User: My starting design is a nanobody against the energy transducer TonB from Hymenobacter. How does it sit?

Target: MPVLQGGIVALRCLLYQNNQLGQPESGYPTGIVFVGFIIDTTGLVRDARILRGLHPALNTEALRLANLLNGRFMPARNNNRPVAVSFTLPVHFPALAPAGRKQQKRCASSFTANTR

Nanobody: QVQLVESGGGPVEAGGSLRLSCAASGRTFDDYAIAWFRQAPGKEREFLSVLRWRFGPTSIADSVKGRFTMSRDPAKITVYLQMNGLKPEDTAVYYCAAIEPPFGFVNLSPSGYDDWGQGTQVTVSS

Modelled complex:
């Protein structure tokens, strides 16, 4: 499996903190946009596209969020050799807050210095 | 376990088209990924395309992008590979393979798949 720098917690933080249309007052439909992409043998994100959309503006935001993951993966390995994988990313609208105050505080600390 | 049967191969002239089928049986497919690979003589199996049953086609290899299209028929529990503009270099045995991917990650190498069909030969003449 590919390794995201900071694990699943970092993924959730990145999506929550950077979702520009993730607030309940946005006036857009609610639900999940599914974005498909490849994590290549060097760990780069390639070929991001909408697999299941919700609304054009939300789809555009979901693609932007997926591309923010570029450069944050170590490649998956098979027998210690890098391999490409396909991944399906769920992007929630409104954005899912990380559970608990400790996780929310860790998100702020982890991403304010390095978030793109 | 999923049982897979490829069909639709055969001889075809360069520039022609074929549609391959991969019929699946045994288990429900809700969380499965199904992929097409091919193996030319003397070469390793090459990834072509993958489909997530729940979402449809998700990825296609650059070498065949624009010429090959993957699709599915949920009623028949079958995936297809539409191959257009065939070239002699496309001559190979074509395989479908299936996996229930952990955490939504689908390996694009042959080692990532548990179940394989027996293959169907495609021969493109010039």
């Amino acid at each position: 499996m590919p390794v995201l720098q900071g694990g699943i917690v970092a993924l959730r933080c990145l999506l929550y903190q950077n979702n520009q249309l993730g607030q309940p007052e946005s006036g857009y439909p609610t639900g999940i946009v599914f974005v498909g992409f490849i994590i290549d043998t060097t760990g780069l994100v390639r070929d991001a596209r909408i697999l299941r959309g919700l609304h054009p503006a939300l789809n555009t935001e979901a693609l932007r969020l997926a591309n923010l993951l570029n450069g944050r993966f170590m490649p998956a390995r098979n027998n210690n050799r890098p391999v490409a994988v396909s991944f399906t990313l769920p992007v929630h609208f409104p954005a899912l807050a990380p559970a608990g105050r400790k996780q929310q505080k860790r998100c702020a600390s982890s991403f304010t210095a390095n978030t793109r | 376990q999923v049982q897979l049967v490829e069909s639709g191969g055969g001889p075809v002239e360069a520039g022609g088209s074929l549609r391959l089928s991969c019929a699946a049986s045994g288990r429900t497919f809700d969380d499965y990924a199904i992929a097409w690979f091919r193996q030319a003589p003397g070469k390793e199996r090459e990834f072509l395309s993958v489909l997530r049953w729940r979402f449809g086609p998700t990825s296609i290899a650059d070498s065949v992008k624009g010429r090959f299209t993957m699709s599915r028929d949920p009623a028949k529990i079958t995936v297809y590979l539409q191959m257009n503009g065939l070239k002699p270099e496309d001559t190979a045995v074509y395989y479908c393979a299936a996996i229930e991917p952990p955490f939504g990650f689908v390996n694009l190498s042959p080692s990532g798949y548990d179940d394989w069909g027996q293959g169907t030969q495609v021969t493109v003449s010039s």

Model: CDR3 runs along a target strand, with V106 and L108 hydrogen-bonding backbone to backbone with target S86 and A84, while F105 rests on target M1, P2, I39 and F87. In CDR2, F55 lies against target F34, L51, R52 and T88. Numbering is sequential along each chain.

All structures and outcomes here are computed predictions, not measurements. Each variant is compared with the template, the best design so far.

User: Binder V106 pairs with the backbone of target S86, and S111 hydrogen-bonds to target N78. Is V to H at position 106, with S to R at 111, a downgrade?

Model: Yes, a large predicted downgrade, with no reliable pose. Histidine may suit the strand less than valine, or arginine may crowd target N78.

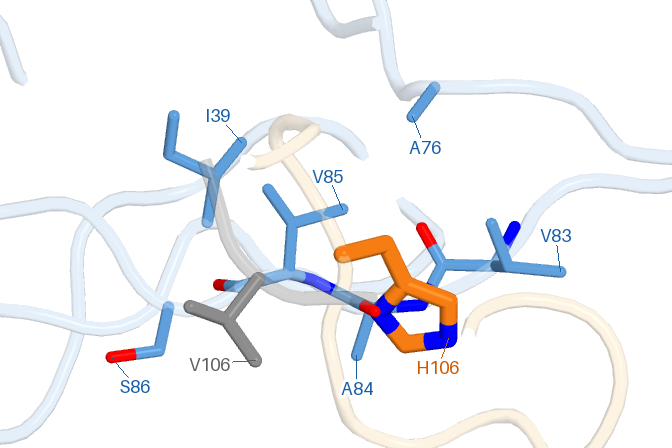
V to H at 106, overlaid on the template's pose near target V85 and S86, with old side chains gray, new ones orange and the target blue. Dashes in these pictures mark polar contacts in a single prediction; the text counts only contacts that most of the models share.

User: Binder R52 grazes target T88. Does R to F at position 52, with V to G at the strand-pairing position 106, improve affinity?

Model: No, predicted affinity drops sharply, and the pose is uncertain. Glycine may loosen the strand, while phenylalanine removes a polar group.

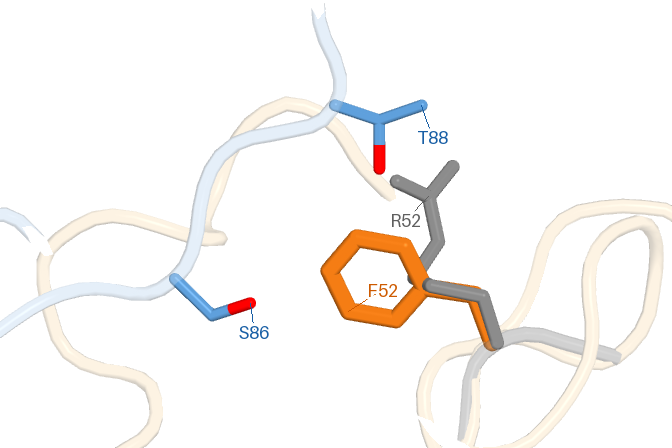
R to F at 52, overlaid on the template's pose near target S86 and T88.

User: What follows from R to G at position 52 and S to R at 111, beside target T88 and N78 respectively?

Model: Decline, predicted to be steep. No dependable pose emerges. Both positions have now been changed in other unfavorable pairs, so neither can be singled out.

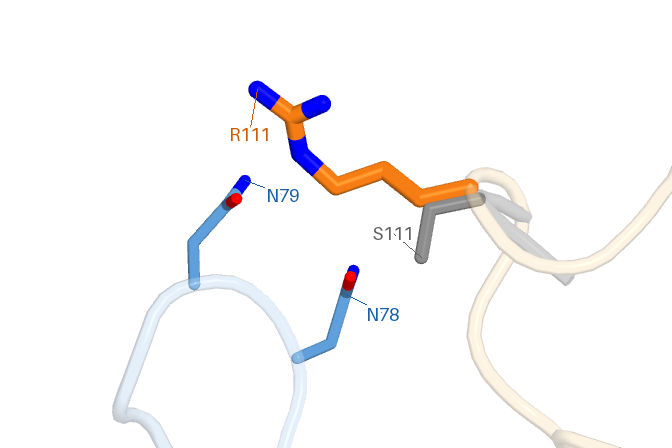
S to R at 111, overlaid on the template's pose near target N78 and N79.

User: Binder T58 touches target L51 and bonds through backbone to R49; N107 brushes target V83, A84 and V85. Does T to S at position 58, with N to D at 107, disrupt association?

Model: Yes, severely in the prediction, leaving no trustworthy pose. Serine may offer L51 too little surface, or aspartate may bring charge too near nonpolar residues.

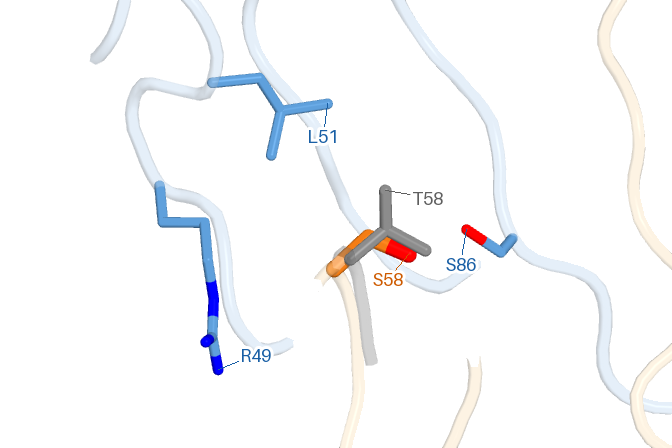
T to S at 58, with target R49, L51 and S86.

User: Binder R54 has a backbone hydrogen bond with target R52, and D114 has no steady contact. Is R to P at position 54, with D to E at 114, bad news?

Model: Yes, very bad news for predicted binding, with no settled pose. Proline restricts the backbone and lacks an amide hydrogen, which could upset CDR2.

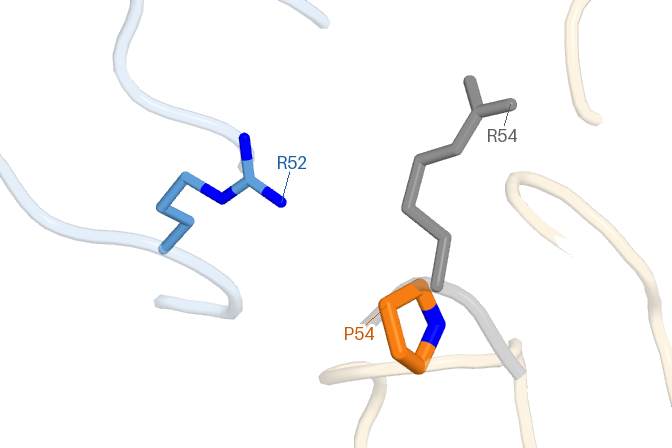
R to P at 54, with target R52.

User: Binder T58 meets target R49 and L51, while P102 has no stable contact. True or false: T to L at position 58, with P to F at 102, favors binding.

Model: True, as predicted, and this becomes the template. L58 keeps threonine's contacts and F102 reaches target M1, though binder S59 loses its hydrogen bond to target S86. Extra nonpolar surface at either position may explain the gain.

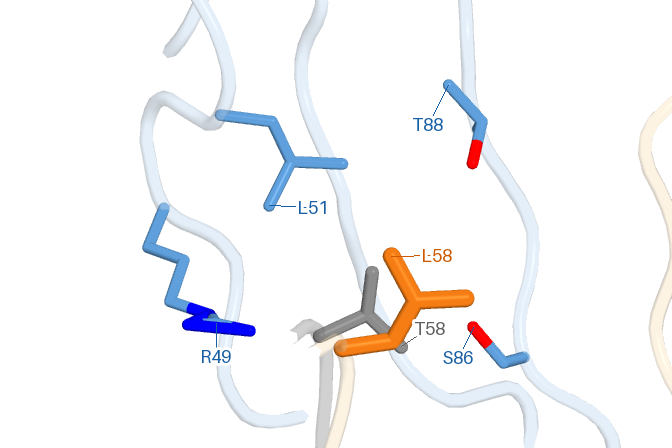
T to L at 58, with target R49, L51, S86 and T88.

User: Binder L58 touches target R49 and L51; L108 lies on target I38, A84 and V85. Is L to V at position 58, with L to F at 108, a step down?

Model: Yes, a long predicted step down, without a credible pose. Valine may reach L51 poorly, or the ring may be too bulky where leucine fits.

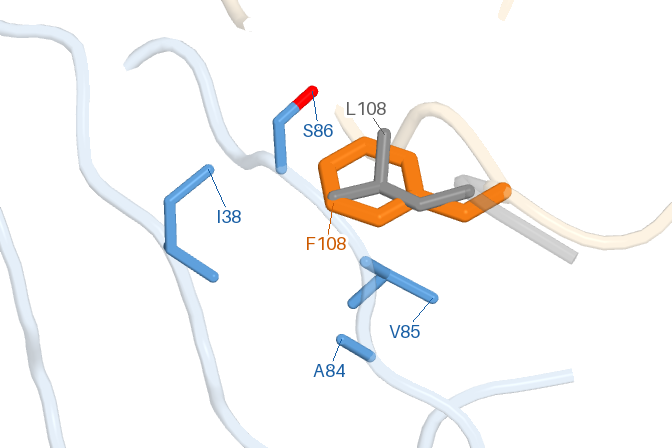
L to F at 108, with target I38, A84, V85 and S86.

User: Binder F103 now only skims target F87, while F105 covers target M1, P2, I39 and F87. Does F to M at both positions improve affinity?

Model: No, predicted affinity is about steady, so the template stays. M103 still skims F87, and M105 keeps only P2 and F87. A flexible hydrophobic chain seems tolerable here.

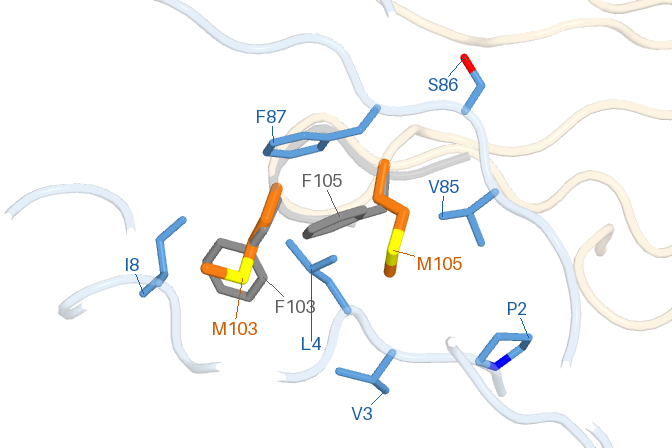
F to M at 103 and 105, with target P2, V85 and F87.

User: Binder N107 lightly touches target N78 and V83 through V85. What comes of N to S at position 107, with F to M at 103, beside target F87?

Model: Improvement is predicted, and both mutations enter the template. S107 brushes only target A84 and V85, and M103 still grazes F87. These faint contacts do not explain the gain.

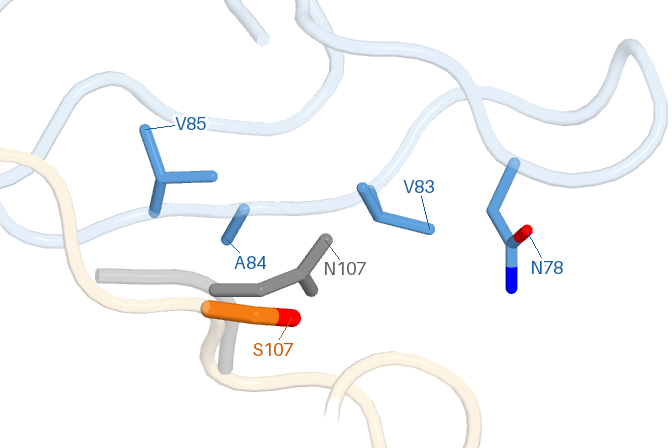
N to S at 107, with target N78, V83, A84 and V85.

User: Binder G104 pairs with the backbone of target T88, and F105 covers the patch around target F87. Does G to W at position 104, with F to I at 105, disrupt association?

Model: Yes, modelled association weakens. W104 keeps the backbone bond and adds contact with target F87, T88 and P90; I105 trades target I39 for V85. Tryptophan may be too large, or branched isoleucine may fit less well.

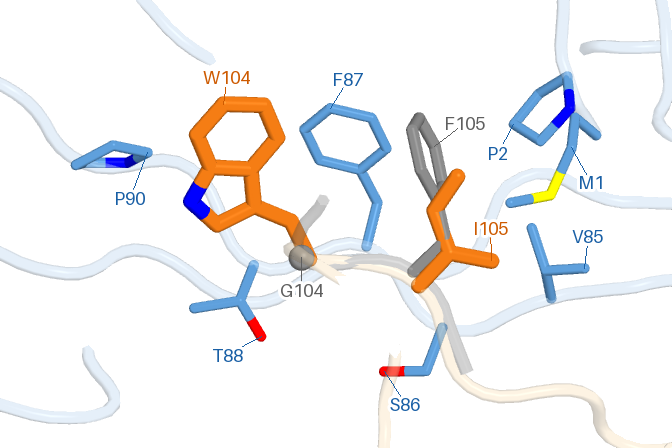
G to W at 104 and F to I at 105, with target F87, T88 and P90.

User: Binder R52 now hydrogen-bonds to target T88, and S109 rests on target V83. Is R to F at position 52, with S to R at 109, bad news?

Model: Yes, predicted binding is far poorer and the pose unresolved. Phenylalanine cannot make that hydrogen bond, and arginine may crowd V83.

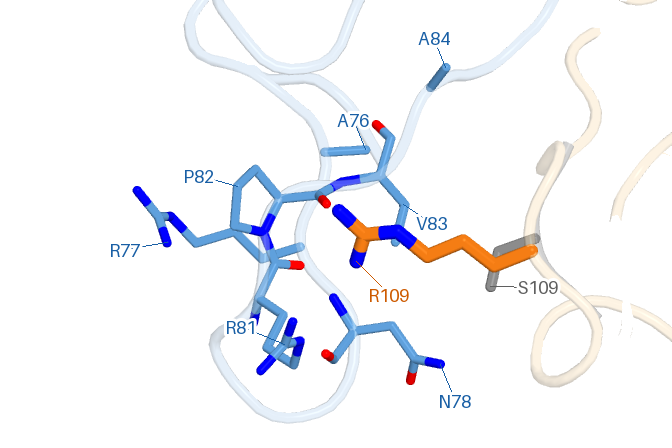
S to R at 109, overlaid on the template's pose near target R77, R81 and V83.

User: Binder S59 grazes target I38, and F102 touches target M1. True or false: S to E at position 59, with F to Y at 102, favors binding.

Model: False; it is predicted to disfavor binding strongly. Y102 still touches M1. E59 lies against I38 and forms a salt bridge with target R49, but also approaches target D47. Repulsion and partial burial of its charge may outweigh the bridge.

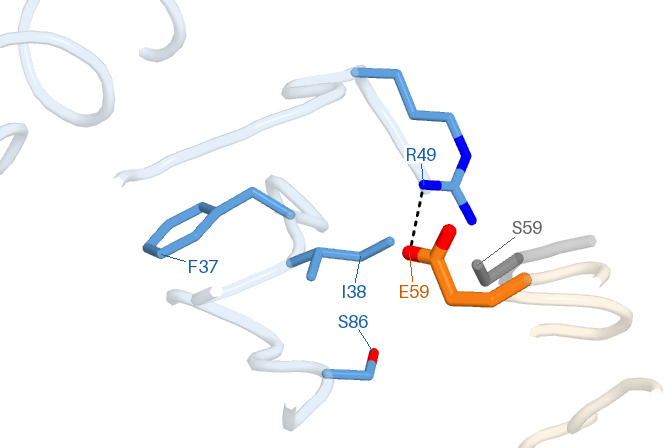
S to E at 59, with target F37, I38, R49 and S86.

User: Binder P57 has a backbone bond with target R49, while D114 has no lasting contact. Is P to L at position 57, with D to S at 114, a downgrade?

Model: No, a predicted upgrade, and the new template. L57 keeps the bond, and S114 makes no steady contact. Binder L58 gains target S86, while F105 loses target I39. Removing proline may let CDR2 settle, though the lost charge could also matter.

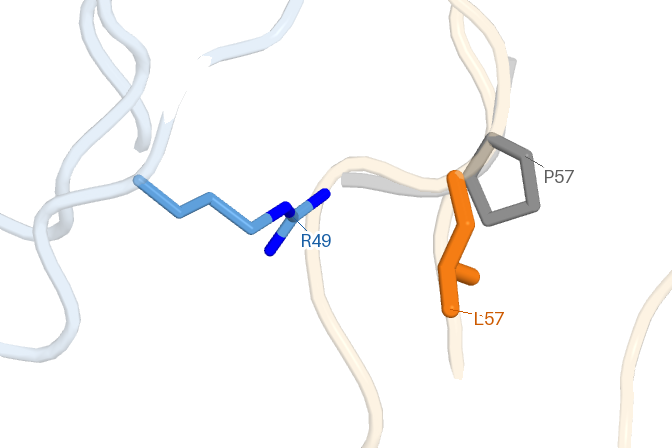
P to L at 57, with target R49.

User: Binder L57 holds that bond to target R49, and F105 touches target M1, P2, V85 and F87. Does L to D at position 57, with F to I at 105, improve affinity?

Model: No, computed affinity falls steeply. D57 swaps the backbone bond for a salt bridge with R49 and touches target L51, while I105 loses M1. Binder R52 gains a hydrogen bond to target S86, but L58 leaves both L51 and S86, suggesting that CDR2 shifts unfavorably.

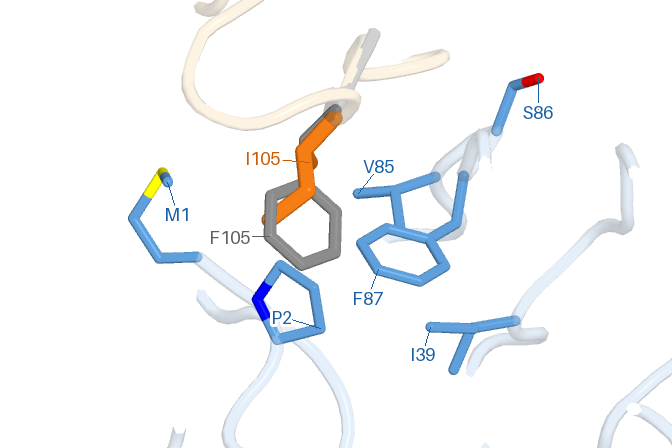
F to I at 105, with target M1, P2, V85 and F87.

User: Binder F55 sits against target F34, L51, R52 and T88, and S109 against target V83. What about F to Y at position 55, with S to T at 109?

Model: Decline, in the prediction. Both keep their contacts, and binder R54 no longer sits near the like-charged target R52, so the contacts leave the loss unexplained.

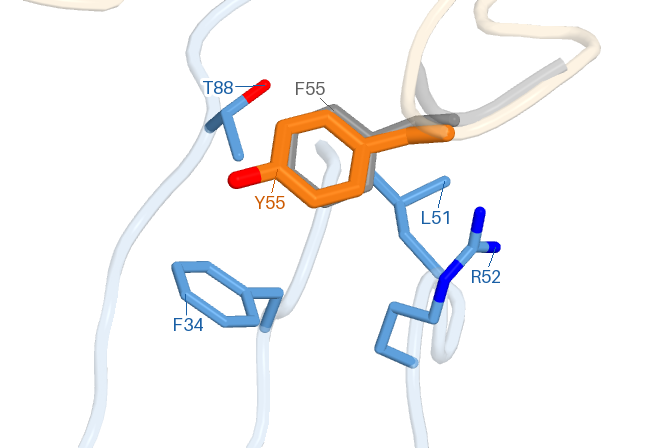
F to Y at 55, with target F34, L51, R52 and T88.

User: Binder R54 bonds through backbone to target R52, with their positive charges close, and G104 pairs with target T88. Does R to I at position 54, with G to N at 104, disrupt association?

Model: No, predicted association is promoted, and both mutations carry forward. The backbone bonds survive, and I54 removes the like charge. N104 lies against target F87 and T88 and adds a hydrogen bond to T88's backbone. Either change could be responsible.

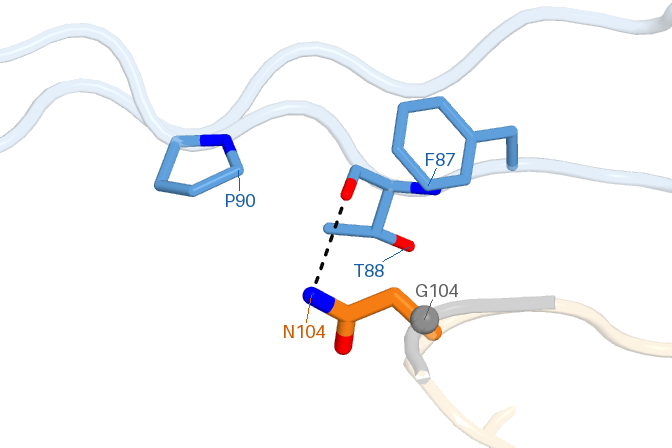
G to N at 104, with target F87, T88 and P90.

User: Which design is best overall, and what does this target want?

Model: That variant is best, with a confidently modelled interface and predicted binding far better than the start's.

Its sequence: QVQLVESGGGPVEAGGSLRLSCAASGRTFDDYAIAWFRQAPGKEREFLSVLRWIFGLLSIADSVKGRFTMSRDPAKITVYLQMNGLKPEDTAVYYCAAIEPFMNFVSLSPSGYSDWGQGTQVTVSS

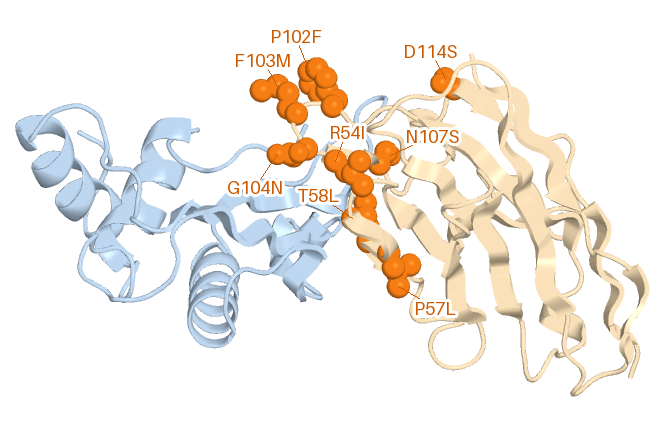
The final complex, target pale blue and binder pale orange, with side chains that differ from the start as orange spheres.

The predictions favor a CDR3 that pairs with the target strand, through binder N104, V106 and L108 to target T88, S86 and A84. Around it they favor hydrophobic side chains: F102 on target M1, F105 on the P2 and F87 patch, and L108 on I38. In CDR2, they favor F55 and L58 against target L51, with I54 and L57 keeping backbone bonds to target R52 and R49. Binder R52 and S111 supply polar bonds to target T88 and N78, and serine suits 59, 107 and 109.

They disfavor variants with acidic residues at binder 57, 59 or 107, even where a salt bridge forms, along with those that replace R52 or V106, put proline at 54 or isoleucine at 105, or add bulk at 108, 109 or 111. Because the mutations come in pairs, these preferences remain inferences.